Substitutions in an antibody against a leucine-rich repeat protein

The target is a leucine-rich repeat containing protein from Hydroidolina, possibly a single domain of it: MSIFAGLDDSSGSNIDFSLSLSYQGLNEIPEDVIKKHSKQTTSLDLSYNIFKCLISLRQFDQLHTVILDHNALDEHFCFPGKFPAIKLLSVNGNKIANLSVFVNRMSQDLPNLTFLSMMKNDAAPSYFNGGTKSQNEDYRSYVISHFPKLRNLDGWPILDGEREQAYRLYGKRWKIKKRTASSYT

The starting binder is an antibody Fv with heavy and light variable domains: VH: QVQLVQSGAEVKKPGASVKLSCKASGFSFANSYISWVRQAPGQGLEWMGEISPHSGKTNYAQKFQGRVTITADTSTSTAYMELSSLRSEDTAVYYCARTFVIKFLSLGSQTLRRLSSWGQGTLVTVSS VL: DIQMTQSPSSLSASVGDKVTITCHASQGIRKLLAWYQQKPGKAPKPLIYAARFLKSGVPSRFSGGGSGADYTLTISSLQPEDFATYYCQQSASSLLTFGQGTKVEIK

Here is the predicted structure of the unmutated complex.
Amino acid sequence: MSIFAGLDDSSGSNIDFSLSLSYQGLNEIPEDVIKKHSKQTTSLDLSYNIFKCLISLRQFDQLHTVILDHNALDEHFCFPGKFPAIKLLSVNGNKIANLSVFVNRMSQDLPNLTFLSMMKNDAAPSYFNGGTKSQNEDYRSYVISHFPKLRNLDGWPILDGEREQAYRLYGKRWKIKKRTASSYT
Amino acid sequence: QVQLVQSGAEVKKPGASVKLSCKASGFSFANSYISWVRQAPGQGLEWMGEISPHSGKTNYAQKFQGRVTITADTSTSTAYMELSSLRSEDTAVYYCARTFVIKFLSLGSQTLRRLSSWGQGTLVTVSS
Amino acid sequence: DIQMTQSPSSLSASVGDKVTITCHASQGIRKLLAWYQQKPGKAPKPLIYAARFLKSGVPSRFSGGGSGADYTLTISSLQPEDFATYYCQQSASSLLTFGQGTKVEIK
């Protein structure tokens, strides 16, 4: 069931406004759409376009949900600033190849993210791209360690024990690496 | 600079078929929607149908169901419309147009379609 | 099918006049309506979407309004380049339909 809301609520009692521009061949959002809709849009579907950067989102200050499935995004894209209200990001079927670059940038841009889907990217080993169960588990732990409020990854719930293990594995690993580099220099 | 360039004028006899082409440039044809619209001399616009080139899925106006076939070739960025069993009242200018789709998702779900960029038109004359 | 009826079918006006064109749908269409301008020998071009929103580059003298089944296109001060035929189009159904057109002629 879609999480988007209707256009014609003239009463303003529910302002959950969902907009889809899927299958438009876009690399940016048209200015007339931004001018008319950006300030009330809470859920934005840009799937099946050719986006490489998100500068068009700078005027969308009410976003909670962003769908960018099947675009041309690599690991170097970023949001035009911090979006602490975004709870859901979907980037399935893009060209994200370097997990650490992507995760470090997105956790800074989207500090309160609760749902992430990035299936069918080289950075996300799974059944869909020939990844092993062990590779998927390592990938999940790494992602979980960077998103403190994440509750769902690739459609599967994150359990409290899973989060505790992710923090232990990657929080301690980071601290150990930083301390070691300091000692030598 | 979105462009839709259509094939040239055609003269056909009643009962024949015609297949028109529409070559797209300046946008991602595969990730788009293409509509066909016709206009008889001195008359208004008549939407015939659309195609999603990525999936090949089509949607036809009831009036043309069974006579119209819309196809797409993503390797050449070209849409096609074939109209069969031609009659004199099929004499018209036939346009292709890129369809800009805005979906407003709610309890009742709403979709706005706007025919944003149009080809130059192709005259088809059906005469005995 | 949702039938769209425009009125008037034609009108004569002078430069500077206010022109109003109406479009009636056979049922409510929830503001899912666009307006197009067509000049002789040319393809139509979009003016307005969702009943009231101007497409980029369309002069502000054009405006749209209405709700339910009844919609309007207004040109507040007609210019020489506005002499054309205007069409409404609904998308409330998956089967798109146009109004029959309103020809705006110079007097």
């Amino acid at each position: 069931m879609s999480i988007f809301a209707g256009l014609d609520d003239s009463s303003g009692s529910n302002i959950d406004f969902s907009l889809s521009l899927s299958y438009q061949g876009l690399n940016e959002i048209p200015e007339d759409v931004i001018k008319k809709h950006s300030k009330q849009t809470t859920s934005l579907d840009l799937s099946y376009n050719i986006f490489k950067c998100l500068i068009s989102l700078r005027q969308f200050d009410q976003l909670h949900t962003v769908i960018l499935d099947h675009n041309a995004l690599d690991e170097h894209f970023c949001f035009p600033g911090k979006f602490p209200a975004i709870k859901l990001l979907s980037v399935n079927g893009n060209k994200i190849a370097n997990l650490s670059v992507f995760v470090n940038r997105m956790s800074q841009d989207l500090p309160n993210l609760t749902f992430l889907s990035m299936m069918k990217n080289d950075a996300a080993p799974s059944y869909f791209n020939g990844g092993t169960k062990s590779q998927n588990e390592d990938y999940r732990s790494y992602v979980i360690s960077h998103f403190p409020k994440l509750r769902n990854l690739d459609g599967w719930p994150i359990l409290d024990g899973e989060r505790e293990q992710a923090y232990r594995l990657y929080g301690k690993r980071w601290k150990i690496k930083k301390r070691t580099a300091s000692s030598y220099t | 600079q979105v462009q839709l360039v259509q094939s040239g004028a055609e003269v056909k006899k009643p009962g024949a078929s015609v297949k028109l082409s529409c070559k797209a440039s300046g946008f991602s044809f595969a990730n788009s929607y293409i509509s066909w619209v016709r206009q008889a001399p001195g008359q208004g616009l008549e939407w015939m149908g659309e195609i999603s080139p990525h999936s090949g899925k089509t949607n036809y106006a009831q009036k043309f169901q069974g006579r119209v076939t819309i196809t797409a070739d993503t390797s050449t960025s070209t849409a096609y419309m074939e109209l069969s069993s031609l009659r004199s009242e099929d004499t018209a200018v036939y346009y292709c147009a890129r369809t800009f789709v805005i979906k407003f998702l709610s309890l009742g779900s709403q979709t706005l379609r706007r025919l944003s960029s149009w080809g130059q038109g192709t005259l088809v004359t059906v005469s005995s | 099918d949702i039938q769209m009826t425009q009125s008037p079918s034609s009108l004569s006006a002078s430069v500077g006049d206010k022109v109003t064109i109406t479009c009636h749908a056979s049922q409510g269409i929830r503001k899912l309506l666009a307006w197009y301008q067509q000049k002789p020998g040319k393809a139509p071009k979009p003016l307005i979407y969702a009943a009231r929103f101007l497409k980029s580059g369309v002069p502000s003298r054009f405006s749209g309004g209405g709700s339910g089944a009844d919609y309007t296109l207004t040109i507040s001060s007609l210019q020489p380049e506005d002499f054309a035929t205007y069409y409404c189009q609904q998308s409330a159904s998956s089967l798109l339909t146009f109004g029959q057109g309103t020809k705006v002629e110079i007097k």

The site on the target takes in a strand from F17 to S20, helical residues E31, D32, V33, K36 and H37, and loop residues I15, D16, L21, Y23 to L26, P30 and Y48 to I50. Antibody residues are marked heavy or light and numbered sequentially along each chain, and residues with no chain label belong to the target.

All structures and effects on binding here come from computation, not experiment. Each trial is made on, and compared with, the best design so far, called the baseline. The first baseline is the starting design, whose position on the target cannot be modelled with confidence.

Trial 1. What does heavy S32W + S106T do, in CDR-H1 and CDR-H3?

Result: Predicted binding is weaker. One small serine becomes a large aromatic residue, and the other gains a methyl branch. Neither design has a reliable placement, so contacts cannot explain the loss, and it cannot be assigned to either substitution alone.

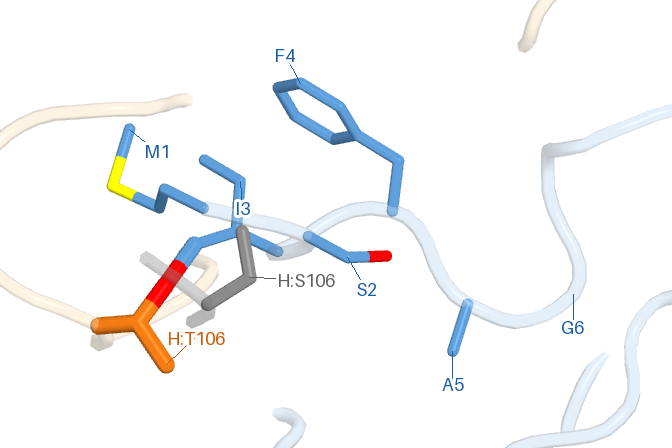
Heavy S106T is shown with target residues M1 to G6, with the old side chain in gray, the new one in orange and the target's residues in blue. These views use one predicted model apiece and draw its polar contacts as dashes; the text goes by what most predictions agree on, which may be fewer bonds.

Trial 2. How does heavy H54W, in CDR-H2, fare?

Result: The substitution weakens predicted binding. Tryptophan offers more aromatic surface than histidine but also needs more room. The antibody's position is uncertain before and after, so the cause remains open.

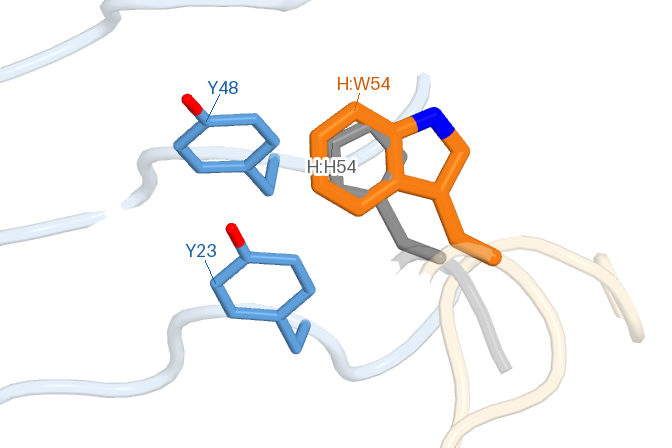
Heavy H54W is shown with target Y23 and Y48.

Trial 3. What comes of heavy F100Y, in CDR-H3?

Result: Binding is predicted to be weaker. Tyrosine adds only a hydroxyl to the ring, which can be costly if buried without a hydrogen-bond partner. With no dependable model of either complex, that is only a possibility.

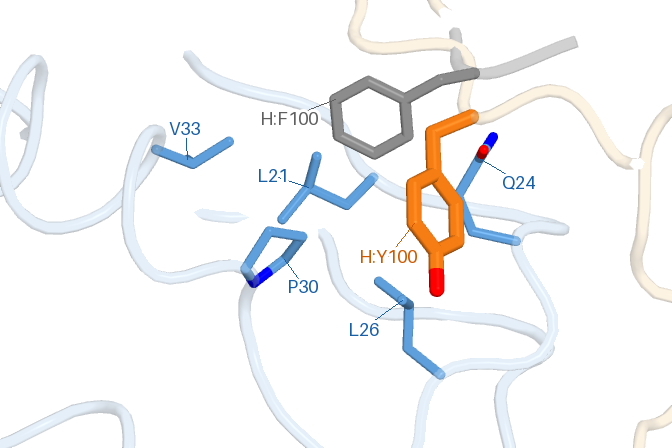
Heavy F100Y is shown with target L21, Q24, L26, P30 and V33.

Trial 4. What is the effect of heavy H54N + F104L, in CDR-H2 and CDR-H3?

Result: Together they give weaker predicted binding. Both exchange a ring for a smaller side chain, but their effects cannot be separated and there are no trustworthy contacts to compare. The starting design remains the baseline.

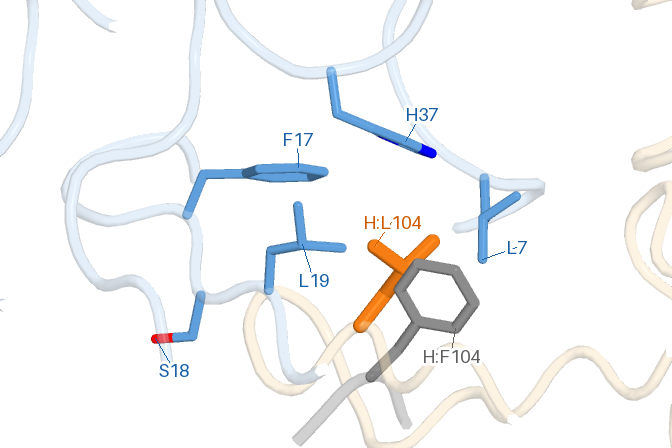
Heavy F104L is shown with target L7, F17, S18, L19 and H37.

Trial 5. What happens with heavy S28A, in CDR-H1?

Result: Predicted binding is stronger, and this design becomes the baseline. The antibody can now be placed with confidence, with heavy A28 just grazing G25 and I50. Removing the serine hydroxyl leaves a small nonpolar group, which plausibly suits a spot beside a glycine and an isoleucine. Such light contact may not be the whole explanation.

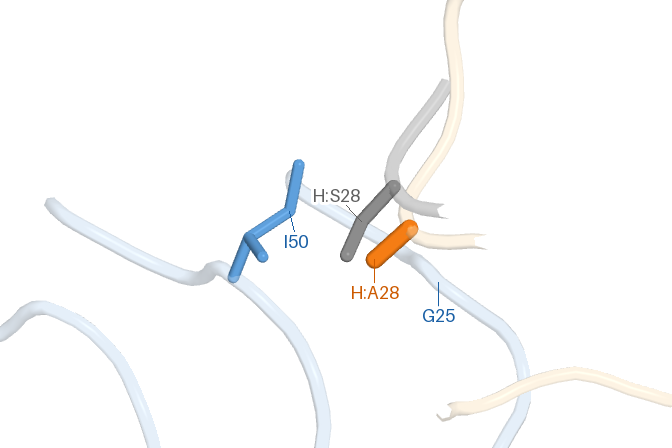
Heavy S28A is shown with target G25 and I50.

Trial 6. How does light F53L, in CDR-L2, compare?

Result: It is weaker in predicted binding, so light F53 stays. The phenylalanine rests against K36, while the leucine meets both K36 and D32. A flat ring may suit lysine's long hydrocarbon stem and positive tip better, and leucine has little to offer a charged aspartate. Touching more residues need not improve an interface.

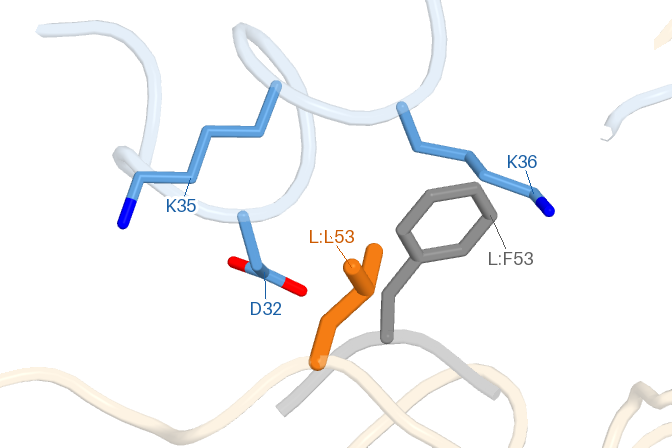
Light F53L is shown with target D32, K35 and K36.

Trial 7. What does heavy Y33D do, in CDR-H1?

Result: Predicted binding becomes weaker. In the baseline, heavy Y33 lies against the target's Y23, whereas the variant can no longer be positioned reliably. A short, charged aspartate probably cannot replace the broad surface that one tyrosine offers another. The tyrosine is kept.

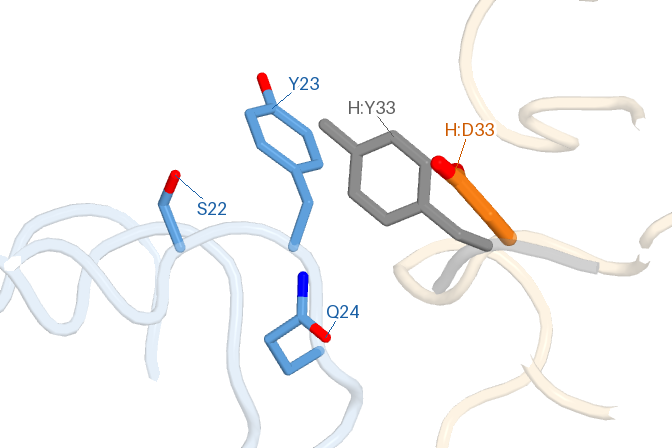
Heavy Y33D is shown with target S22, Y23 and Q24.

Trial 8. What follows from heavy S106I, in CDR-H3?

Result: The variant has weaker predicted binding and is set aside. Heavy S106 hydrogen-bonds to the backbone of D16 and S18 and sits against F17, but with isoleucine the placement becomes uncertain. Isoleucine has no hydroxyl and may crowd the strand. Threonine keeps a hydroxyl yet was part of the weaker pair in trial 1, so small size may matter as well as polarity.

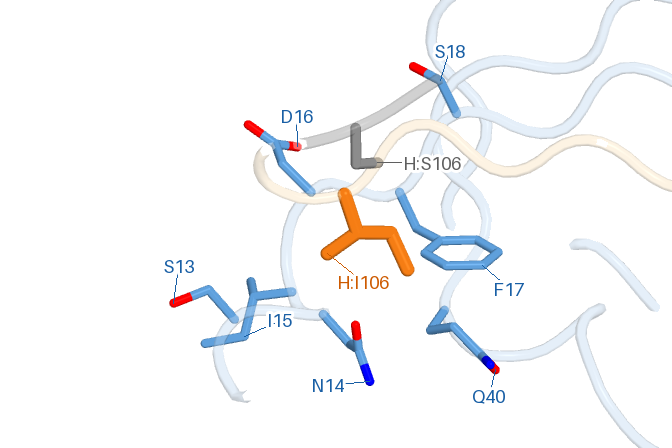
Heavy S106I, with the variant laid onto the earlier design's pose, is shown with target residues S13 to S18 and Q40.

Trial 9. How does light K55L, in CDR-L2, fare?

Result: Binding is predicted to be stronger, and light L55 joins heavy A28 in the baseline. Lysine and leucine both only brush D32, so no salt bridge is given up despite the nearby acid. Elsewhere, heavy A28 settles more closely against I50. The leucine may help the loop or the whole antibody sit better, but its own contacts do not account for the gain.

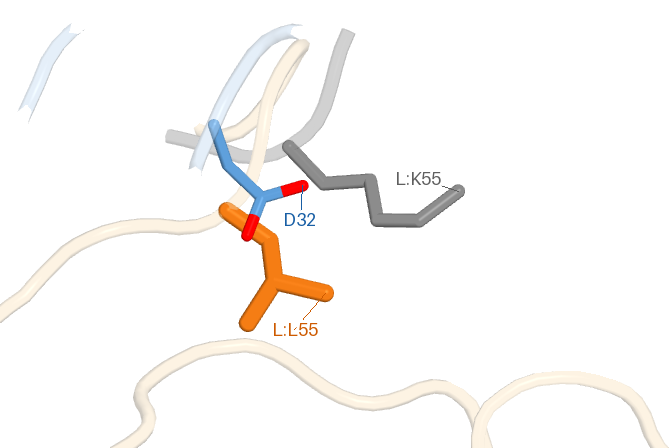
Light K55L is shown with target D32.

Trial 10. What is the effect of heavy F104S, in CDR-H3?

Result: Predicted binding is much weaker. Heavy F104 nestles among L7, F17, L19 and H37, a largely hydrophobic patch, and the serine variant has no dependable placement. A small polar side chain would leave that patch uncovered, which suggests that nonpolar bulk here anchors the loop. The baseline is unchanged.

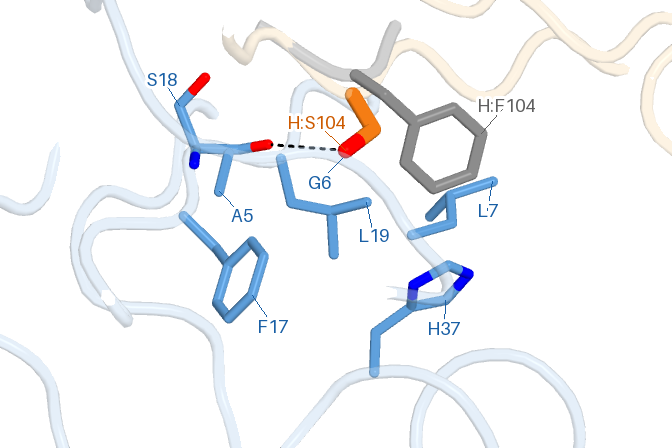
Heavy F104S is shown with target residues including L7, F17, L19 and H37.

Trial 11. What comes of light Y49Q, in the framework just before CDR-L2?

Result: This makes predicted binding far weaker, and light Y49 is retained. The tyrosine leans on D32 and H37 and hydrogen-bonds to H37, while the glutamine variant cannot be located confidently on the target. Glutamine can also form hydrogen bonds, but it probably lacks the reach and rigid surface to fit this helix. Framework residues can matter as much as those in the CDRs.

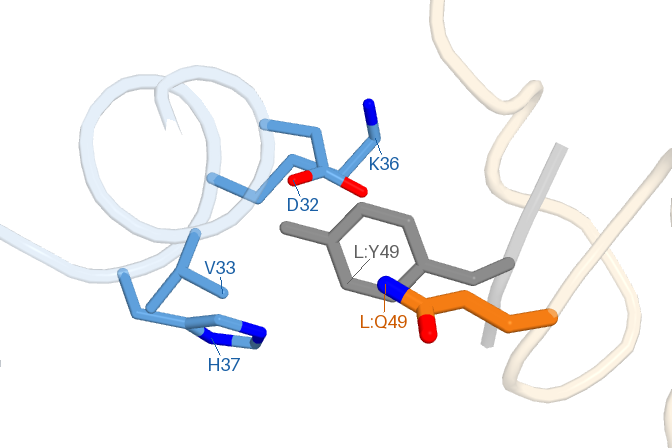
Light Y49Q is shown with target D32, V33, K36 and H37.

Trial 12. What happens with light S56N, in CDR-L2?

Result: Predicted binding is essentially unchanged, so the baseline keeps its serine. Light S56 only skims E31 and D32, whereas asparagine presses against E31 and hydrogen-bonds to it. The new bond may merely replace bonds that both groups would otherwise make with water.

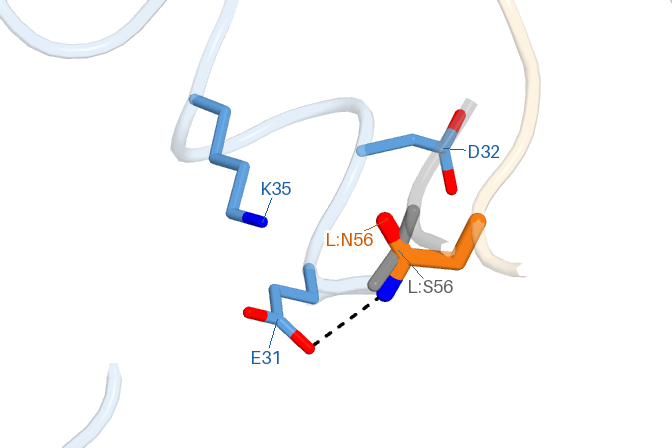
Light S56N is shown with target E31, D32 and K35.

Trial 13. What does heavy V101I + L105K do, with both in CDR-H3?

Result: The pair strengthens predicted binding, and both substitutions enter the baseline. Heavy I101 keeps the backbone hydrogen bond that valine made to Q24. Heavy K105 keeps the backbone-to-backbone bond with S18, though it loses leucine's close fit against that residue. Main-chain bonds can survive a change of side chain, even from nonpolar to charged.

Elsewhere, heavy N31 gains a hydrogen bond to the Y48 backbone, heavy F104 reaches F4 and heavy Q110 meets I3, while heavy K103 loses its snug contact with S20. The benefit may come from this wider adjustment, and neither substitution can take the credit alone.

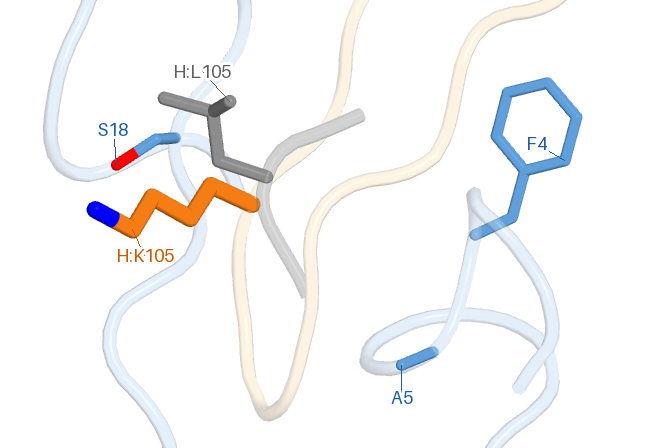
Heavy L105K is shown with target F4, A5 and S18.

Trial 14. How does heavy A28T, in CDR-H1, compare?

Result: Much weaker binding is predicted, so alanine stays. In the baseline, heavy A28 fits against G25 and I50 and forms a backbone-to-backbone hydrogen bond with G25. Threonine retains only the I50 contact. Farther away, heavy Q110 loses I3 and light F53 loses a contact with L7. Serine and threonine are both larger and more polar than alanine, and both do worse, suggesting that a close approach to G25 leaves room for little more than a methyl group.

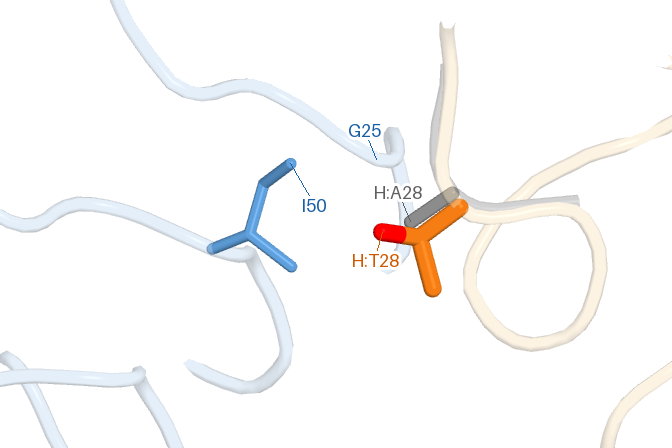
Heavy A28T is shown with target G25 and I50.

Trial 15. What follows from heavy F104M, in CDR-H3?

Result: Predicted binding is stronger, and the methionine is carried forward. The phenylalanine contacts I3, F4, L19 and H37. Methionine keeps L19 and H37 and exchanges I3 and F4 for F17, while heavy N31 loses its bond to the Y48 backbone. A long, flexible, nonpolar chain may mould to this patch better than a rigid ring. Serine's large loss fits that reading, as does the weaker pair containing the shorter, branched leucine, although leucine was never tried alone.

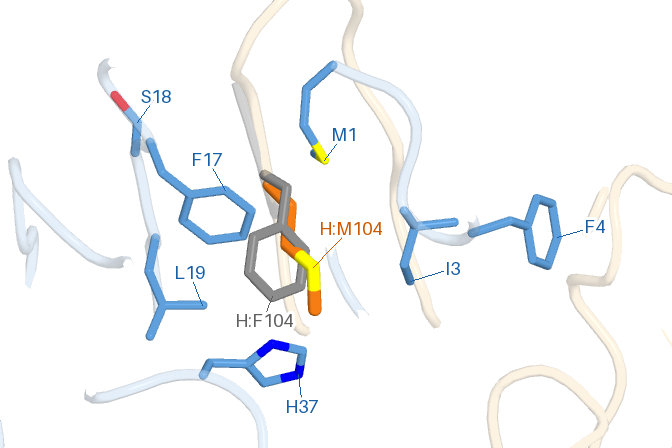
Heavy F104M is shown with target residues including I3, F4, F17, L19 and H37.

The best design overall carries heavy S28A + V101I + F104M + L105K and light K55L. Its predicted binding is far stronger than that of the starting design, and its interface is modelled with confidence.

Its sequence is: VH: QVQLVQSGAEVKKPGASVKLSCKASGFAFANSYISWVRQAPGQGLEWMGEISPHSGKTNYAQKFQGRVTITADTSTSTAYMELSSLRSEDTAVYYCARTFIIKMKSLGSQTLRRLSSWGQGTLVTVSS VL: DIQMTQSPSSLSASVGDKVTITCHASQGIRKLLAWYQQKPGKAPKPLIYAARFLLSGVPSRFSGGGSGADYTLTISSLQPEDFATYYCQQSASSLLTFGQGTKVEIK

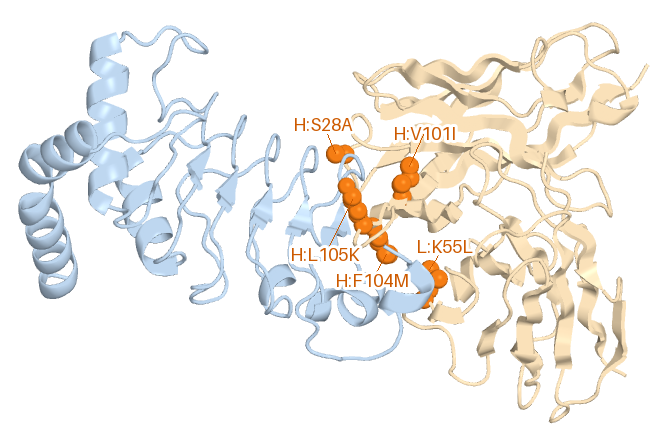
The whole final complex is shown with the target in pale blue, the binder in pale orange and the side chains that differ from the start as orange spheres.

For this target, the predictions favor a CDR-H3 that pairs with the strand through its main chain and covers the neighboring hydrophobic surface with its side chains. Heavy K103 and K105 bond backbone to backbone with S20 and S18, and heavy R98 and I101 hydrogen-bond to Q24. Heavy F100 covers L21, Q24, L26, P30 and V33, with heavy I102 also against L21. Heavy 104 needs nonpolar bulk for F17, L19 and H37, and methionine is the best residue tried. Beside F17, a small serine is preferred at heavy 106.

At the target's loops, the predictions favor a tiny nonpolar side chain at heavy 28, next to G25 and I50, and an aromatic one at heavy 33, against Y23. Heavy H54 also meets Y23, and heavy N31 lies against Y23 and Y48 while bonding to the backbone of Q24 and G25. At the helix, heavy R114 forms a salt bridge with D32 and light F53 rests on K36. Tyrosine is preferred at light 49, although it is not among the final model's main contacts. Leucine does better than lysine at light 55, and light 56 accepts serine or asparagine.

The predictions argue against a hydroxyl or added bulk at heavy 28, a small polar residue at heavy 104 and a bulky hydrophobic one at heavy 106. They also disfavor the nonaromatic replacements tried at heavy 33, light 49 and light 53 and, on less certain structural grounds, tryptophan at heavy 54 and tyrosine at heavy 100.